The site on this methyltransferase from a Gemmatimonadota bacterium posed a mixed chemical problem. A strand offered backbone groups for hydrogen bonding, while the helices and loops around it set hydrophobic side chains among charged ones.

Target sequence: MREVHNDDNSDWSVAYRLFPGDVAYVWSPGGDQSVDFYNSIVASAFEIRYQIIWVKSNAPIGRGHYHVRHEPCWYAVRKDATAEWIGDRSQNTVWEIARNSKNETGHSTQKPLECMERPIRNHAGDVYDPFVGSGTTLIAAERQQRRCFAVELDPGYCDVAVRRWEEATGGQAQRQAAG

Starting minibinder, 70 residues: MSEKNKVRIYLVRIEKDENGKYQVGMLKYEPNKKGEFSVKYLYKNLSYEEAKKRLIELAEELIELFKKEK

Modelled complex:
């Protein structure tokens, strides 16, 4: 099996490179892949300020010598811009947040809500997410009363994201065309 | 805080229909409509390559909306 992410998908890179905000939180896999993300961020005229580490409540059983218990996130601000920080100054870069426990839809790799909500809570302004996936960012933005501008490139995730948002916000049951 | 913006979510998305063709559009949510999304499919009956082009165009439009709506 090979990596099919973006080796043949340069057309989608425009969504990454045209990020309109001045503050970016970029979640990545750990290890050497996090370096690739680092380089892409810096190449886009951002300055990395911190690496944030999400520490999970426990480690999933893996196949390697160590069981991975964290995920990194690059906190970056566009060169010569302000962060628009509105959070308090007692926070740190190690985020101990429990994993999602149940009620998974399809794949069980979505991040806890707080991983997305904390960045939104700490900065002023609207939210842009070019890879909204299953919609955690939509829920987080709504809870913080921010507008959300999102793109989803995978047809399979679009309906999941809308359904999750409706369930989390108490929205009404959706209509069925073939009811 | 009277008539603030009425759209809370803009979602640009691509969908594959039952015939294997693609459609690309923008979903909008307005909180005063009882939690319903209005879905606007701007381009229908597309090949995958055509859908990619339209998706990029809509994403660029979304980015401009983001910048103007500060």

All structures and effects on binding came from computational prediction, not measurement. In each trial, a script mutated the baseline, the best binder so far. Mutated residues are always the binder's, and the partners they touched are the target's.

## Trial 1: R13P + A59I

Arg13, in the binder's first strand, packed against the target's Cys158 and paired with Asp159, while helical Ala59 grazed Val151. The variant was predicted to underperform the baseline by far and was dropped. In a different pose, Pro13 met Pro155, and Ile59 met Leu18, Phe19 and Val151. Proline may have distorted the strand, or isoleucine displaced the helix.

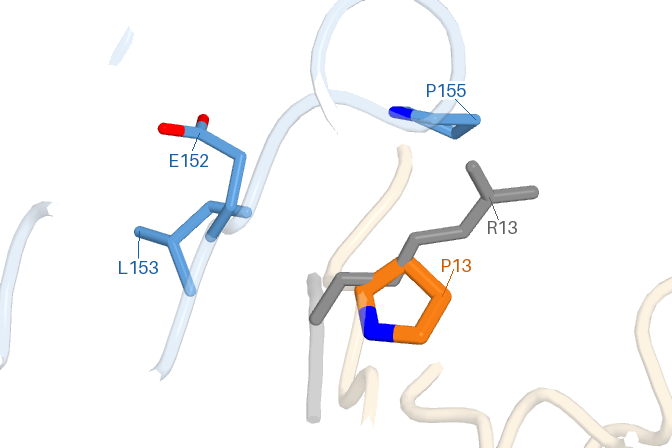
R13P near the target's Glu152, Leu153 and Pro155, with the old binder laid onto the new pose (old side chain gray, new orange, target residues blue). Only one of the repeated predictions is pictured each time, with dashes for its possible hydrogen bonds; the discussion ignores those that don't recur across predictions.

## Trial 2: F66M + E69Q

Phe66 lay against the target's Pro20, Asp126, Val127, Tyr128 and Phe149, and Glu69 formed a salt bridge with Arg147. The variant was expected to bind about as avidly as the baseline, which stayed. Met66 touched Arg147 and Phe149, and Gln69 hydrogen-bonded to Arg147. A new salt bridge from the binder's Glu60 to the target's Arg17 may have offset lost packing.

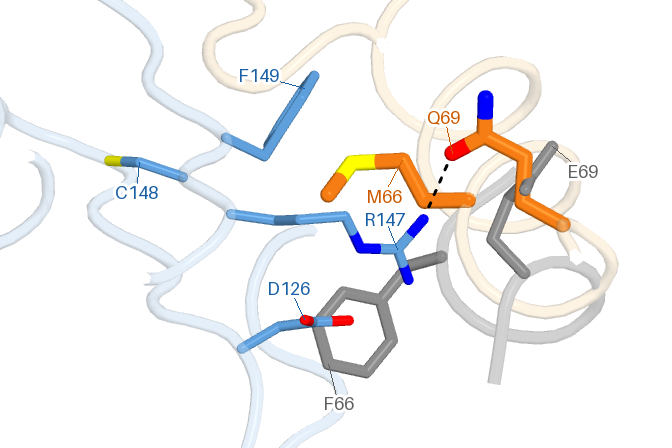
F66M + E69Q near the target's Asp126, Arg147 and Phe149, with the old binder laid onto the new pose.

## Trial 3: K52F + L65I

In the helix, Lys52 paired with the target's Asp11 and leaned on Trp12, while Leu65 skimmed Phe149. The mutations yielded a binder predicted to be roughly equivalent, and were not kept. Phe52 only brushed Leu153, and Ile65 packed against Phe149. The helix lost its contacts with Asp11 and Trp12, suggesting that they contributed little.

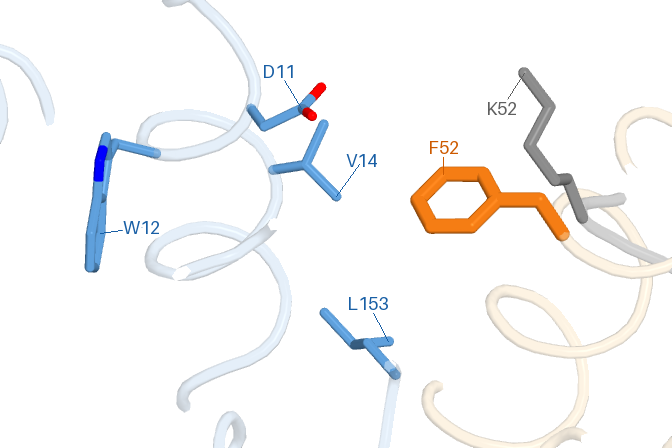
K52F near the target's Asp11, Trp12 and Leu153.

## Trial 4: F37H + A59R

Loop residue Phe37 rested on the target's Trp165, and Ala59 just reached Val151. With these mutations, the modelled grip was far worse, and the baseline stood. No reliable pose emerged. Arginine may have been too large and charged for a hydrophobic spot, although histidine could also have contributed.

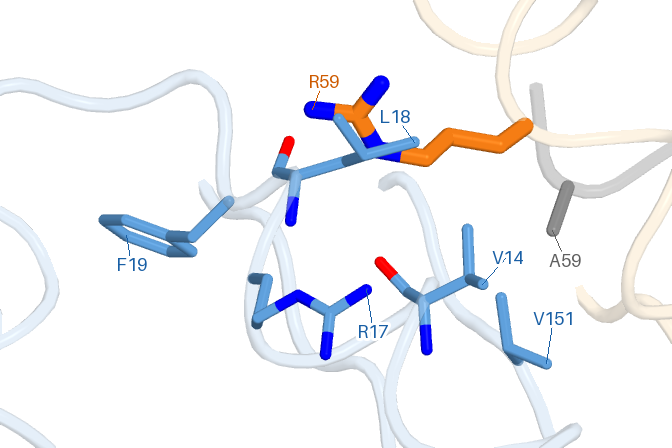
A59R laid onto the earlier pose, near the target's Leu18, Phe19 and Val151.

## Trial 5: R8L + Y10L

Arg8 formed a salt bridge with the target's Glu142 and a backbone hydrogen bond with Cys148. Tyr10 paired its backbone with Cys148 and Ala150 and covered Phe149. This variant was predicted to fall far short of the baseline and was discarded. Its placement was uncertain, but losing the ring or the charge may have undermined strand pairing.

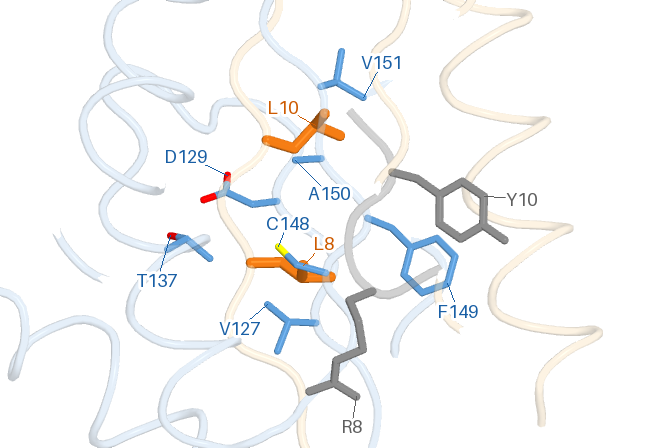
R8L + Y10L laid onto the earlier pose, near the target's Cys148, Phe149 and Ala150.

## Trial 6: Y29R + V39I

Tyr29, in the second strand, touched the target's Trp165, while Val39, in the third, had no lasting contact. The variant was expected to bind far more avidly and became the baseline. Arg29 took over the Glu142 salt bridge from the binder's Arg8. Ile39 packed against Ala173 and Arg175 and formed backbone hydrogen bonds with Gln174 and Gln176. The relocated charge pair, the hold on the target's tail, or both could explain the gain.

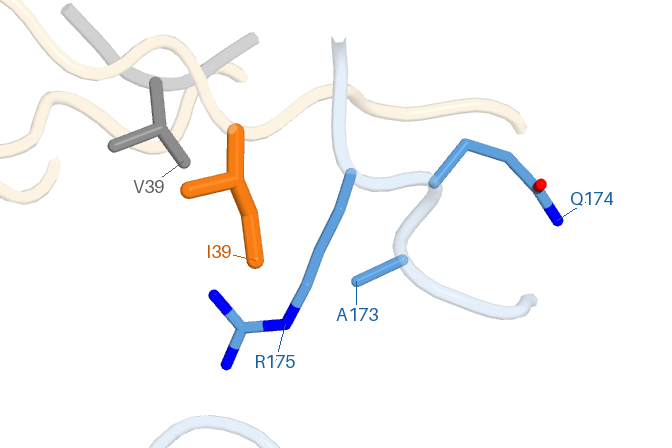
V39I near the target's Ala173, Gln174 and Arg175.

## Trial 7: I14R + K52N

Ile14 paired its backbone with the target's Glu152 and packed against Leu153, which Lys52 grazed. The mutations yielded a far looser binder in the prediction and were dropped. No dependable pose was found. Since position 52 had tolerated phenylalanine, a charge at position 14 beside Leu153 seemed the likelier cause.

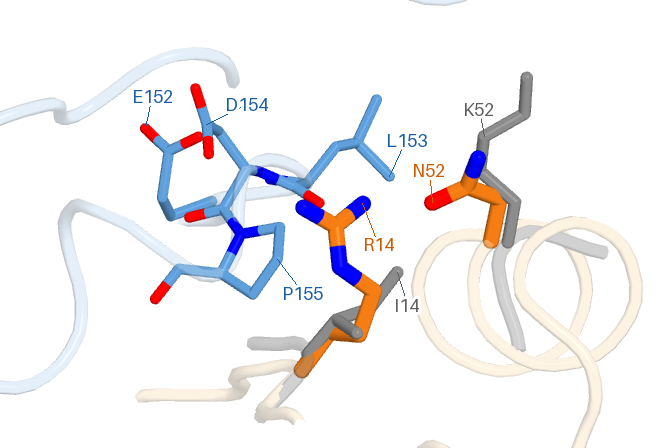
I14R + K52N laid onto the earlier pose, near the target's Glu152, Leu153 and Pro155.

## Trial 8: R13N + F66W

Arg13 touched the target's Glu152 and Cys158, close to the like charge of Arg175. Phe66 contacted Asp126, Tyr128 and Arg147 through Phe149. With these mutations, the predicted grip was worse, so the baseline stayed. Asn13 kept the packing but lost a hydrogen bond to the Cys158 backbone, and Trp66 no longer touched Asp126. Either loss might have mattered.

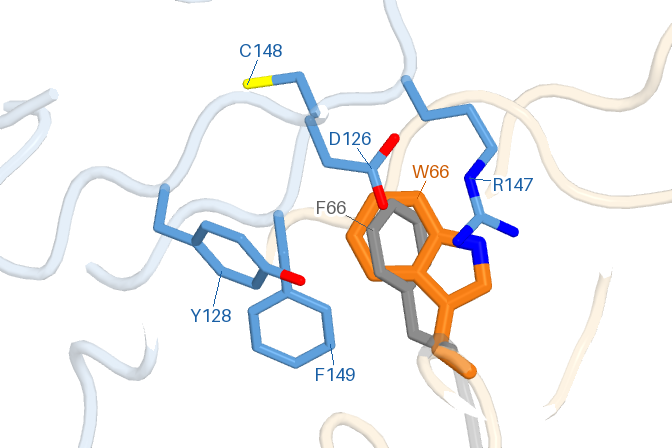
F66W near the target's Asp126, Tyr128 and Phe149.

## Trial 9: V12A + F66L

Val12 lay against the target's Phe149 and paired its backbone with Ala150 and Glu152. Phe66 still covered the patch around Tyr128 and Phe149. The variant underperformed the baseline in predicted binding and was set aside. Ala12 retained the backbone bonds but lost Phe149, while Leu66 packed only against Arg147 and Phe149. The smaller side chains probably buried less surface.

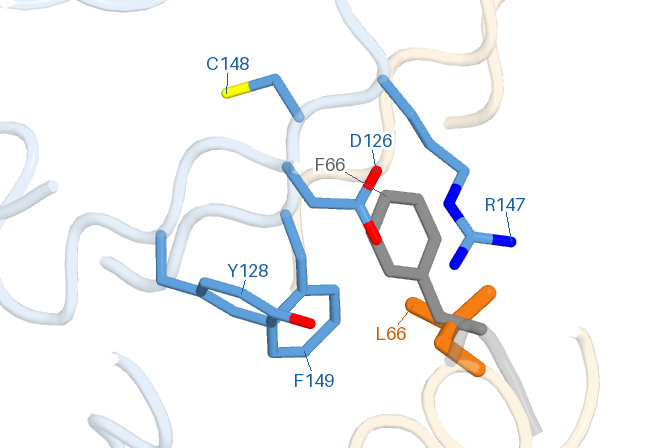
F66L near the target's Tyr128, Arg147 and Phe149.

## Trial 10: R13E + A59M

Arg13 contacted the target's Glu152 and Cys158, and Ala59 now sat against Leu18. The variant was expected to bind far less avidly and was not kept. It could not be placed reliably. Every larger residue tried at position 59 had accompanied a steep predicted loss, suggesting limited room, though none was tested alone.

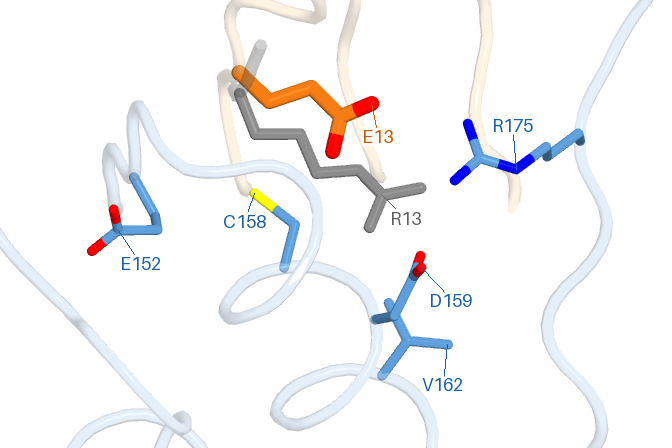
R13E near the target's Glu152, Cys158, Asp159 and Arg175.

## Trial 11: K6E + L11K

Lys6, in a loop, had no stable partner, while Leu11 packed against the target's Ala150 and Val151. The mutations yielded a binder computed to be far looser, leaving the baseline unchanged. The pose was unresolved. Burying a lysine in the middle of the paired strand was plausibly costly.

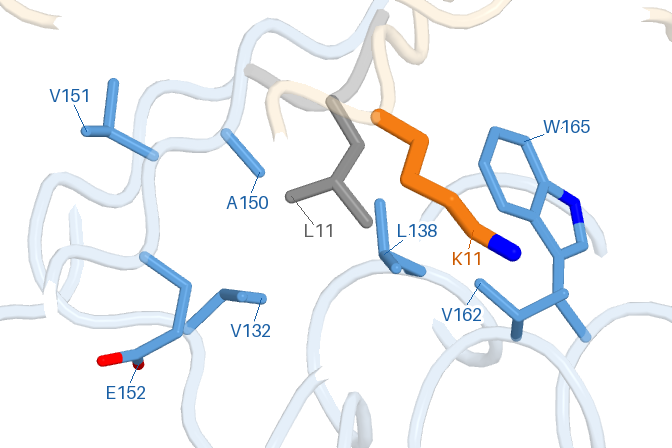
L11K laid onto the earlier pose, near the target's Ala150, Val151 and Trp165.

## Trial 12: R8K + I14V

Arg8 now made only its backbone bond with the target's Cys148, while Ile14 bonded to Glu152 and touched Leu153. With these mutations, the binder was predicted to grip better and became the baseline. Lys8 kept the Cys148 bond, and Val14 kept only Leu153. Elsewhere, the binder's Val7, Leu11 and Tyr48 gained packing against the target's Arg147, Trp165 and Pro155, respectively, so the benefit may have been indirect.

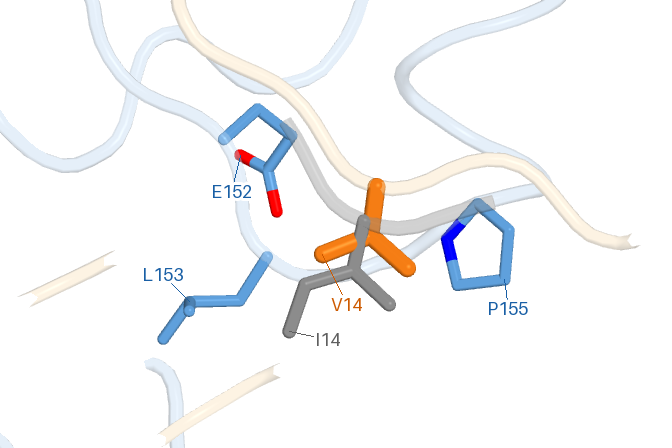
I14V near the target's Glu152, Leu153 and Pro155.

## Trial 13: F37L + K44T

Phe37 spanned the target's Trp165, Glu166 and Gly171 through Ala173, while Lys44 brushed Gln176. The variant was predicted to underperform the baseline and was dropped. Leu37 gained a backbone bond with Gln174 but lost Gly171 and Gln172, and Thr44 made no lasting contact. Leucine probably covered this broad surface less well than a ring.

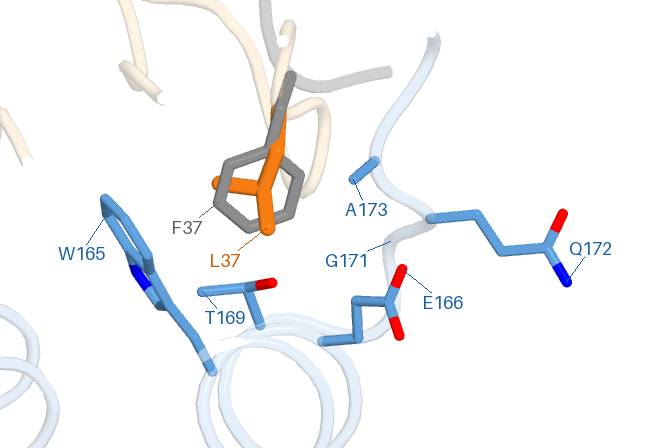
F37L near the target's Trp165, Glu166 and Ala173.

## Trial 14: L11E + Y48F

Leu11 touched the target's Ala150, Val151 and Trp165. Tyr48 hydrogen-bonded to the Leu153 backbone and rested on Pro155. The variant was expected to bind far less avidly and was discarded. No trustworthy pose resulted. As with lysine, burying a charge at position 11 was a likely penalty, perhaps compounded by losing the tyrosine hydroxyl.

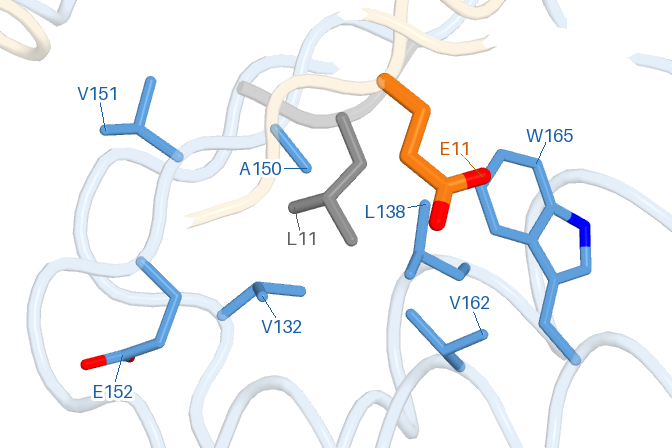
L11E laid onto the earlier pose, near the target's Leu138, Ala150 and Trp165.

## Trial 15: L11M + G35H

Leu11 occupied the same hydrophobic patch, and loop residue Gly35 had no regular partner. The mutations yielded a binder predicted to be looser and were not kept. Met11 left the target's Ala150, Val151 and Trp165 for Cys158 and Ala161, while His35 skimmed Thr169, Gly171 and Gln172. Shape, as well as hydrophobicity, may have mattered at position 11.

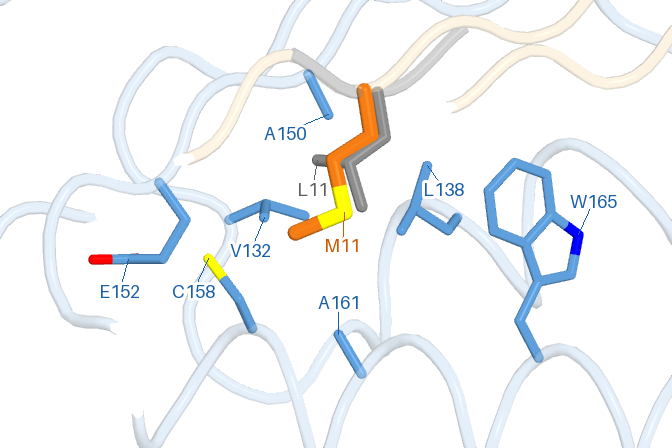
L11M near the target's Cys158, Ala161 and Trp165.

## Trial 16: R13T + Y22F

Arg13 leaned on the target's Cys158, and Tyr22 on Pro155. With these mutations, the modelled grip was about the same, and the baseline stayed. Both contacts survived, and Thr13 added a hydrogen bond to the Glu152 backbone. Neither the arginine's charge nor the tyrosine's hydroxyl appeared essential.

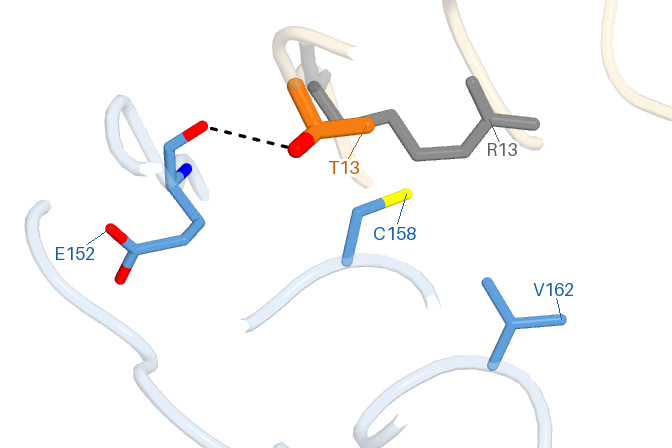
R13T near the target's Glu152, Cys158 and Val162.

## What the predictions favored

The best design came from trial 12 and carried R8K + I14V + Y29R + V39I. It was predicted to bind far better than the starting binder, with a confidently modelled interface.

Final sequence: MSEKNKVKIYLVRVEKDENGKYQVGMLKREPNKKGEFSIKYLYKNLSYEEAKKRLIELAEELIELFKKEK

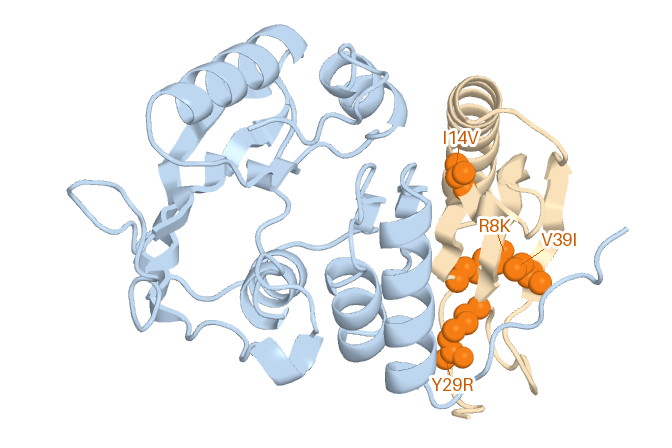
The final complex, with the target pale blue, the binder pale orange and the side chains that differ from the start as orange spheres.

The predictions favored a binder whose backbone at positions 8, 10 and 12 paired with the target's Cys148, Ala150 and Glu152. On one face of that strand, the binder's Ile9 and Leu11 packed against the target's Trp165. On the other, Tyr10 and Val12 joined the binder's Leu62, Ile63 and Phe66 around the target's Phe149.

Around this core, they favored Arg29 facing the target's Glu142 together with Ile39 along its tail, Lys8 together with Val14, and phenylalanine at position 37. Position 13 tolerated threonine, and on the starting binder, position 52 tolerated phenylalanine and position 66 methionine.

They disfavored charge at position 11 and bulk at position 59 most consistently, and also variants that removed the ring at 10, trimmed 12 or placed arginine at 14. Because the mutations came in pairs, each single-position preference remained an inference.